# Reading a minibinder's interface with a YdhG-like protein

The starting design is a 93-residue minibinder that rests two strands and several loops against a YdhG-like domain-containing protein from Hymenobacter. All structures and binding outcomes described here are computed rather than measured.

Target sequence: METVWEAVRQAMPAGYAELTTPGMLQFVAGKDMAVALASKKNYLSLYVQALYYFPELGAALKAAAPKLKMGKSCINFTHATELPLPALHALLQHVPADEFQARVAAVRQDPSATHQ

Starting binder: ELVLFVFYNTAWVQGTIESYTTDKKKKEALFTFILTDPQGNKSPPFTGLLVREGDKVRLRIWDKNGKLVSDDEADKDDPDRPSQIADDDLELN

This is the structural model for those sequences.
């Protein structure tokens, strides 16, 4: 858990704020969770909301780890070695906090755009 | 205290289950929960019905007025399954 979260800390652009809630480490942009790591009983979940809002960013991550259990914005894994950390770093670097917030606002104004 | 993760309104959000009832023979859980934003603001209560059938999980969510606001199904191992509960008491395993 600490290895993955430190990699996220090293990757996150300026403008995101780190928060801790029970069972979850997160980076937020304003009122919106952008990245979170949750420890569940038998696995870990890394939530990367940029994957939902910028779906093209997931291609390099999937290419680097084709067997990764990855959905629209949730990655489930049991060991840190399953995560392609260099590809994750590059993904997180692509989305500054202001671009994330602008995209969230745009999608919420047009709920038909990605709401499936 | 049970912590819930749901995909709601374009994002994964953390919630807290307030009460629940399970039927392990039917593999159903009926529960109420609130959503909490990162600033600590809480939603009105929602009602959830989680049903597991084989490898499929279905979650229906109603708002405080009884309006159905979500009805999703996925394989239980799918990262996009409609809920991810941090405690497996409601996973009905």
């Amino acid at each position: 858990m600490e290895t993955v979260w430190e990699a996220v800390r090293q990757a996150m652009p300026a403008g995101y704020a780190e928060l801790t809630t029970p069972g979850m480490l997160q980076f937020v942009a304003g009122k919106d969770m952008a990245v979170a790591l949750a420890s569940k009983k038998n696995y870990l979940s890394l939530y990367v909301q940029a994957l939902y809002y910028f779906p093209e960013l997931g291609a390099a991550l999937k290419a680097a780890a084709p067997k990764l259990k990855m959905g629209k914005s949730c990655i489930n894994f049991t060991h840190a070695t399953e995560l392609p950390l260099p590809a994750l770093h590059a993904l997180l670097q692509h989305v500054p906090a202001d671009e994330f917030q602008a995209r969230v606002a745009a999608v919420r104004q047009d709920p038909s755009a990605t709401h499936q | 205290e049970l912590v819930l993760f749901v995909f709601y309104n374009t994002a994964w959000v953390q919630g807290t289950i307030e009460s629940y009832t399970t039927d392990k023979k039917k593999k159903e859980a009926l529960f109420t929960f609130i959503l909490t934003d990162p600033q600590g603001n809480k939603s009105p209560p929602f009602t959830g019905l989680l049903v597991r059938e084989g490898d499929k999980v279905r979650l229906r969510i109603w708002d405080k007025n009884g309006k159905l606001v979500s009805d999703d199904e996925a394989d239980k191992d799918d990262p996009d399954r409609p809920s991810q509960i941090a405690d497996d008491d409601l996973e009905l395993n």

On the binder's first strand, Phe5 lies against target Met24, Ala38, Lys40 and Tyr47, and Phe7 meets target Tyr52. On its second, Trp12 touches target Tyr47 and Cys74, while Gln14 hydrogen-bonds to target Thr21. Binder loops add contacts through Thr10, Pro38, Gln39, Pro79, Asp80 and Gln84. Each variant is made from, and compared with, the best design so far, called the parent.

## The first strand and the C-terminal loop

What does V3Q do on the first strand?

It is predicted to strengthen binding. Binder Val3 has no lasting contact, whereas the longer glutamine reaches target Pro22. That added reach may explain the gain, even though binder Thr10 loses a hydrogen bond to target Tyr53. V3Q is carried forward.

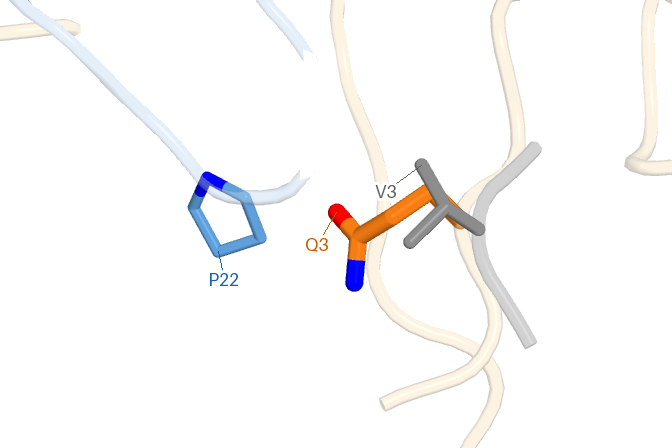
V3Q beside target Pro22, with the old side chain in gray, the new one in orange and the target in blue. In every panel, a dashed line is a polar contact in that particular model; the text follows the consensus of the predictions, so the two can differ.

How do the loop mutations D78S and A86L fare together?

The pair is expected to help, and both join the parent. Neither original residue holds a contact; Ser78 now grazes target Asn76, while Leu86 finds no regular partner. Elsewhere, binder Asn9 gains a backbone hydrogen bond to target Arg108, binder Gln39 meets target Gly30, and binder Arg81 comes near target Lys40. The benefit may be indirect and cannot be assigned to either mutation.

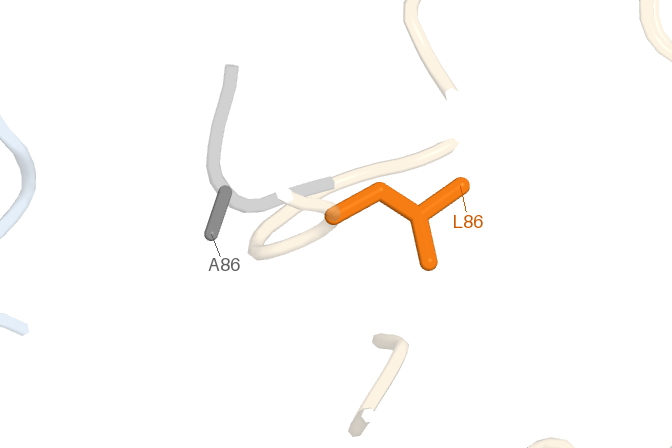
A86L on the binder, with no target residue near enough to be drawn.

What follows when F5Y adds a hydroxyl to the ring?

This variant is expected to be a weaker binder. Either ring sits against target Met24, Met33 and Tyr47, and binder Trp12 even gains contacts with target Gln49. The contacts do not explain the decline, though a hydroxyl may be costly to bury among these largely nonpolar neighbors.

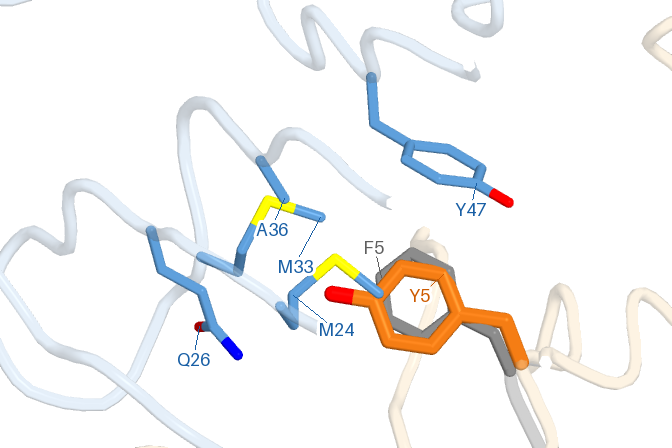
F5Y among target Met24, Gln26, Met33, Ala36 and Tyr47.

## The loops and the second strand

How does T10N combined with Q84F compare with the parent?

It scores far below. In the parent, Thr10 makes a backbone hydrogen bond to target Tyr53 and touches target Val107, while Gln84 hydrogen-bonds to target Lys40 and Tyr47. The variant cannot be placed reliably on the target. Asparagine lacks threonine's methyl group and phenylalanine cannot form glutamine's side-chain bonds, so either loss could matter.

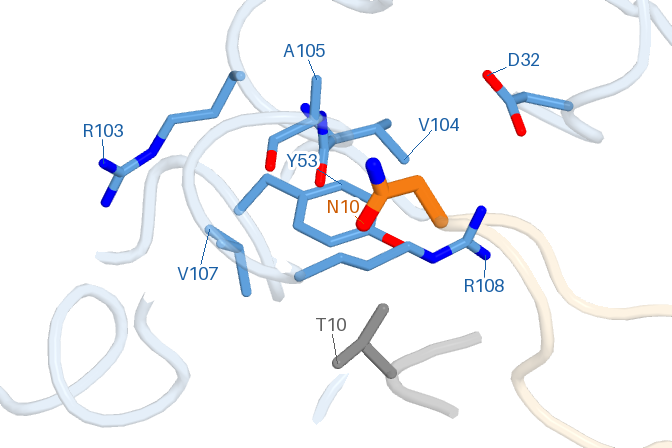
T10N laid onto the parent's pose, near target Tyr53, Val107 and Arg108.

What if T10N is paired with W12P?

Binding is predicted to weaken sharply, and no dependable bound arrangement emerges. The parent's Trp12 leans on target Tyr47 and hydrogen-bonds to target Ser73. Proline removes both the aromatic ring and a backbone NH, which could disrupt the strand, but its effect cannot be separated from that of T10N.

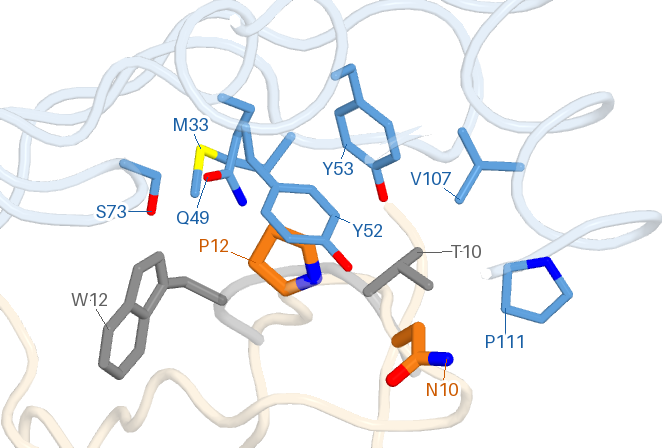
W12P and T10N with nearby target residues including Gln49, Tyr53, Ser73 and Val107.

What is the effect of removing a positive charge with R81M?

The mutation is expected to reduce affinity greatly. Binder Arg81 sits near the like charge of target Lys40, so a neutral replacement might seem attractive. Yet methionine makes no lasting contact, and binder Gln39 loses touch with target Gly30. These small changes do not account for so large a drop.

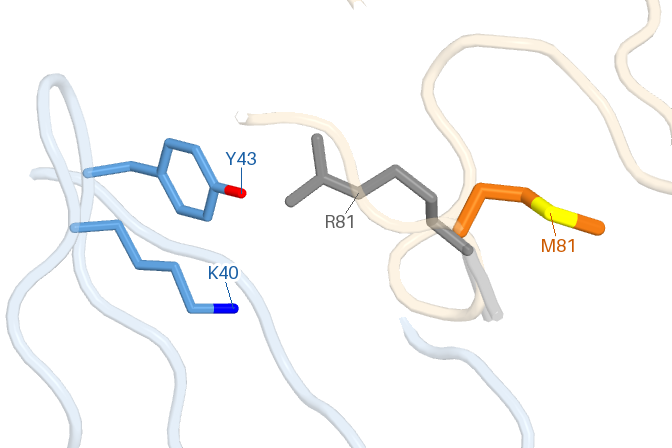
R81M near target Lys40 and Tyr43.

Where do Q3M and Q14R, one on each strand, leave the design?

They leave it scoring below the parent. Met3 gives up the contact with target Pro22. Binder Gln14 hydrogen-bonds to target Thr21, Gln26 and the Pro22 backbone; arginine keeps only the Thr21 bond and rests against target Met24. Glutamine may fit this polar edge more closely, although the two mutations are not tested separately.

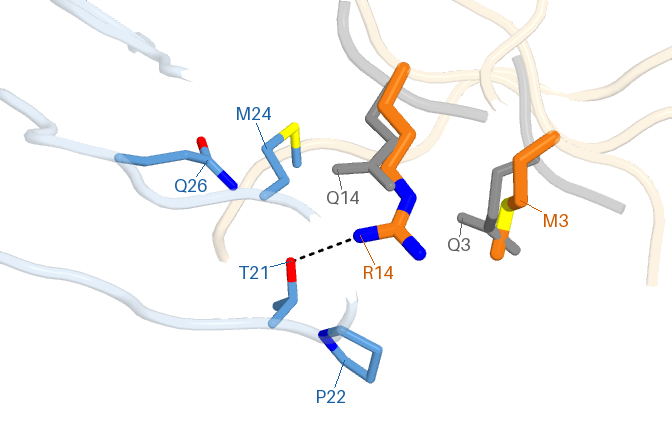
Q14R and Q3M beside target Thr21, Pro22, Met24 and Gln26.

How does the large aromatic side chain of R81W perform?

It is expected to hurt badly. Tryptophan finds no stable partner. Binder Asp72 gains a salt bridge to target Lys72, but hydrogen bonds from binder Asn9 to target Arg108 and from binder Gln84 to target Lys40 disappear. Taken with R81M, this suggests that arginine may support the loop's shape in a way its target contacts do not reveal.

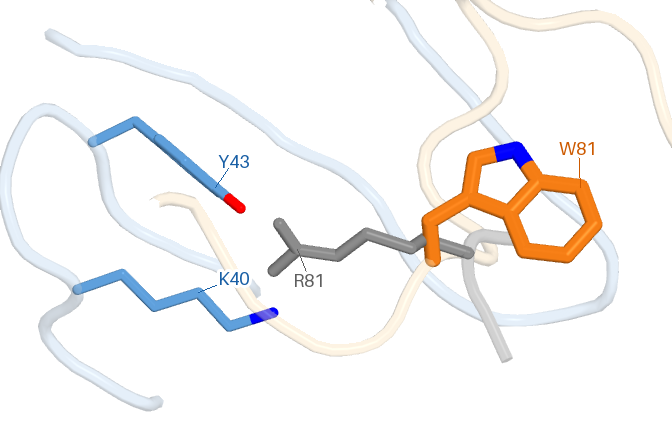
R81W near target Lys40 and Tyr43.

What happens when N9F and P38E alter two loops at once?

The result is expected to be a much weaker binder, and its position on the target is uncertain. In the parent, Asn9 forms a backbone hydrogen bond to target Arg108, and Pro38 nestles against target Val28 and Lys31. A flexible, charged glutamate may replace that compact ring poorly despite the nearby lysine, but N9F could equally be responsible.

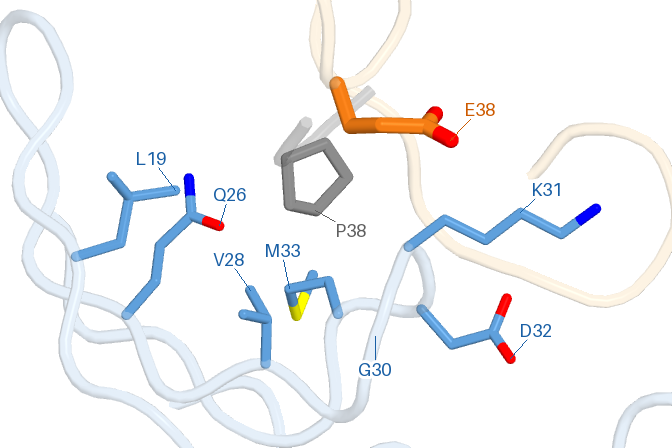
P38E with target Val28, Gly30, Lys31 and their neighbors.

## Around the target's tyrosines and lysines

What comes of combining F7L with D77S?

The combination is predicted to weaken binding substantially. Binder Phe7 lies against target Tyr52, a contact leucine does not keep. Binder position 77 trades a glancing touch on target Asn76 for a backbone hydrogen bond to target Lys69, and binder Asn9 loses its bond to target Arg108. Lost aromatic packing is a plausible cause, though not an isolated one.

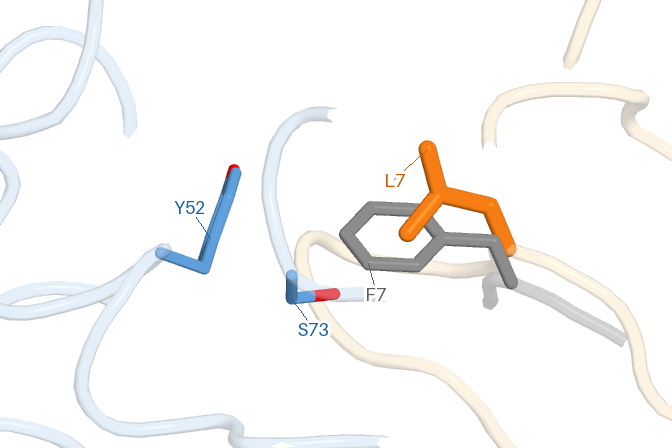
F7L beside target Tyr52 and Ser73.

How does the design respond to N9D with P79M?

It scores far below the parent, with no trustworthy placement on the target. Binder Pro79 normally fits against target Lys69, Met70, Gly71, Cys74 and Asn76, and methionine may loosen a loop that proline holds in shape. N9D also puts a charge where the binder bonds to target Arg108, so the cause remains open.

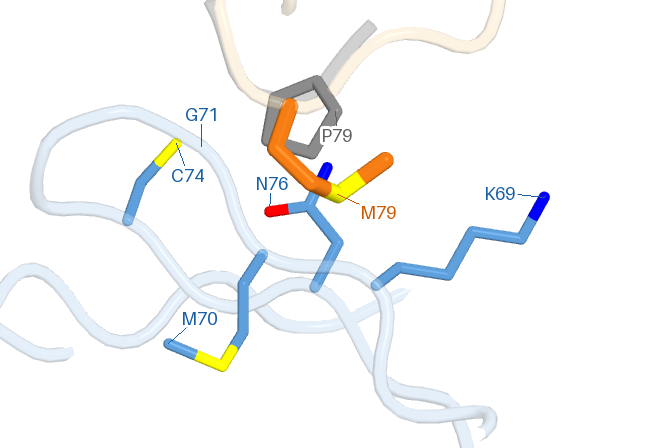
P79M with target Lys69, Met70, Gly71, Cys74 and Asn76.

What do Q3E and W12S do together?

They are expected to reduce affinity severely, and the complex cannot be modelled with confidence. Serine is probably too small to replace tryptophan against target Tyr47. Glutamate meanwhile adds a charge where binder Gln3 touches target Pro22, which may also contribute.

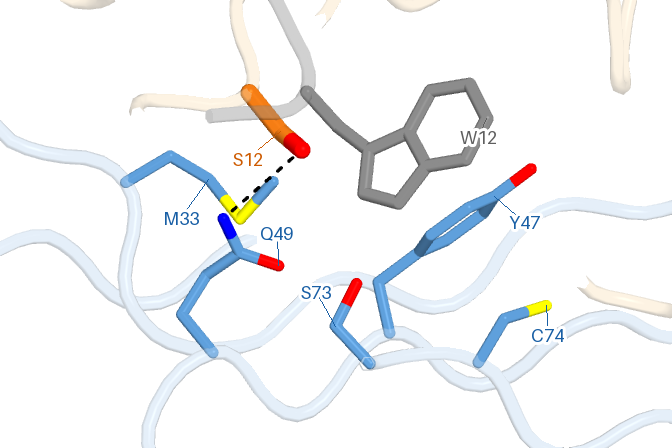
W12S among target Met33, Tyr47, Gln49, Ser73 and Cys74.

How do F5M and W12Y compare with the aromatic pair they replace?

Together they are expected to enhance affinity, and both enter the parent. Met5 keeps target Met24 and Tyr47 but lets go of Met33; Tyr12 stays on target Tyr47 without the bond to Ser73. Binder Asp80 gains a salt bridge to target Lys72 and binder Leu86 meets target Ala38, while binder Asp88 loses its bridge to target Lys41. A flexible chain and a smaller ring may let the surrounding loops settle, though neither mutation can take sole credit.

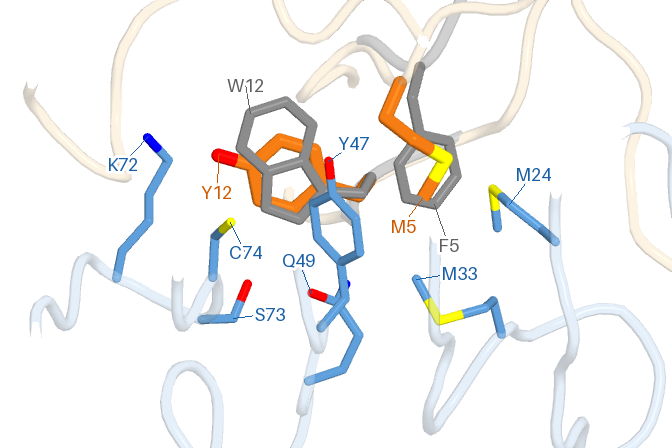
W12Y and F5M with target residues including Met24, Met33, Tyr47 and Ser73.

What is the outcome of M5E with L86M?

This pair is expected to hurt considerably. Glu5 retains the contacts with target Met24 and Tyr47, adding a salt bridge to target Lys40 and a hydrogen bond to that tyrosine. However, Met86 touches target Tyr43 in place of leucine's partners, target Gly23, Met24, Ala38 and Lys40. The cost of burying a charge, the lost leucine packing, or both may outweigh the new bonds.

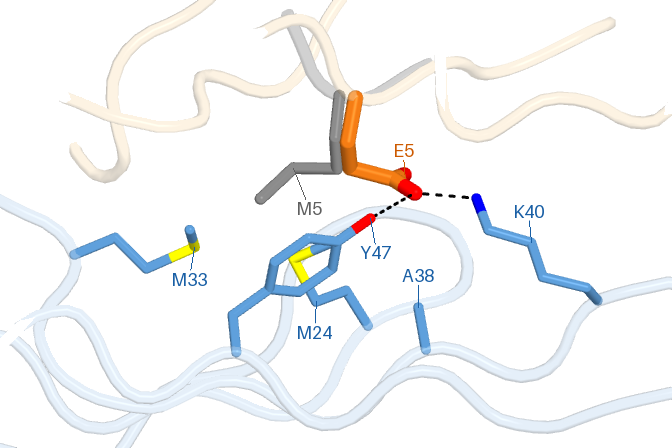
M5E among target Met24, Met33, Ala38, Lys40 and Tyr47.

How does Q3E fare alongside Y12G?

The variant is expected to be a far weaker binder and has no convincing docked position. The parent's Gln3 touches target Pro22, and its Tyr12 covers target Tyr47. Glycine removes the ring and tends to destabilize strands. The result echoes the W12S variant, but both carry Q3E, so neither isolates position 12.

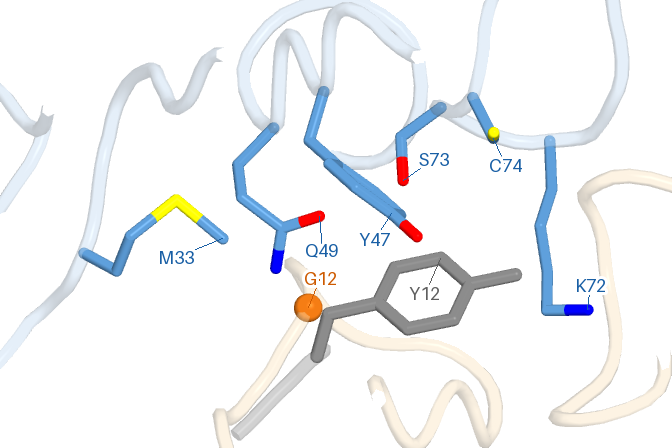
Y12G laid onto the parent's pose, near target Tyr47, Gln49 and Ser73.

What results from M5Y with D88H?

Binding is predicted to weaken markedly. Tyr5 adds target Ala38 and Lys40 to methionine's partners, while His88 loses aspartate's faint contact with target Lys41. Binder Pro38 also slips from target Asp32 and Met33. As with F5Y, tyrosine may suit this site poorly, although removing a negative charge near a lysine could matter too.

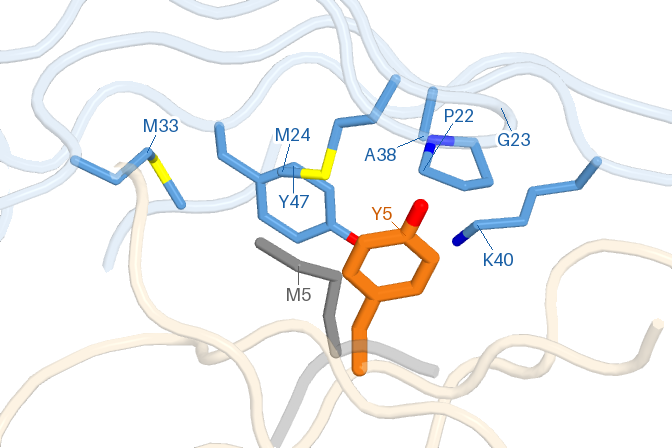
M5Y with target residues including Met24, Ala38, Lys40 and Tyr47.

## The whole interface

The best design carries V3Q, F5M, W12Y, D78S and A86L. It scores far above the start, and its interface is predicted with confidence.

Final binder: ELQLMVFYNTAYVQGTIESYTTDKKKKEALFTFILTDPQGNKSPPFTGLLVREGDKVRLRIWDKNGKLVSDDEADKDSPDRPSQILDDDLELN

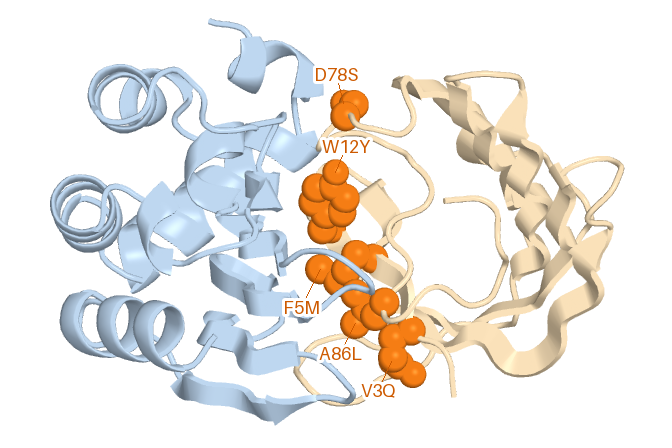
The final complex, with the target in pale blue, the binder in pale orange and side chains that differ from the start as orange spheres.

At the center, the predictions favor uncharged packing against target Met24 and Tyr47, best supplied here by binder Met5 together with Tyr12. Around this sit binder Phe7, an aromatic partner for target Tyr52, and binder Leu86, a nonpolar partner for target Met24 and Ala38. Glutamine is favored at binder position 3, where it reaches target Pro22, and is retained at 14 and 84, where its amide makes hydrogen bonds.

In the binder's loops, the favored design keeps Thr10, compact prolines at 38 and 79, Asp80 opposite target Lys72, and Arg81, whose role is unexplained. Single mutations argue against tyrosine at binder position 5 and methionine or tryptophan at 81. Paired mutations argue, less directly, against a charge at 5, loss of the aromatic ring at 7 or 12, and replacement of either proline. Extra contacts alone do not ensure stronger predicted binding, especially when existing packing is lost alongside them.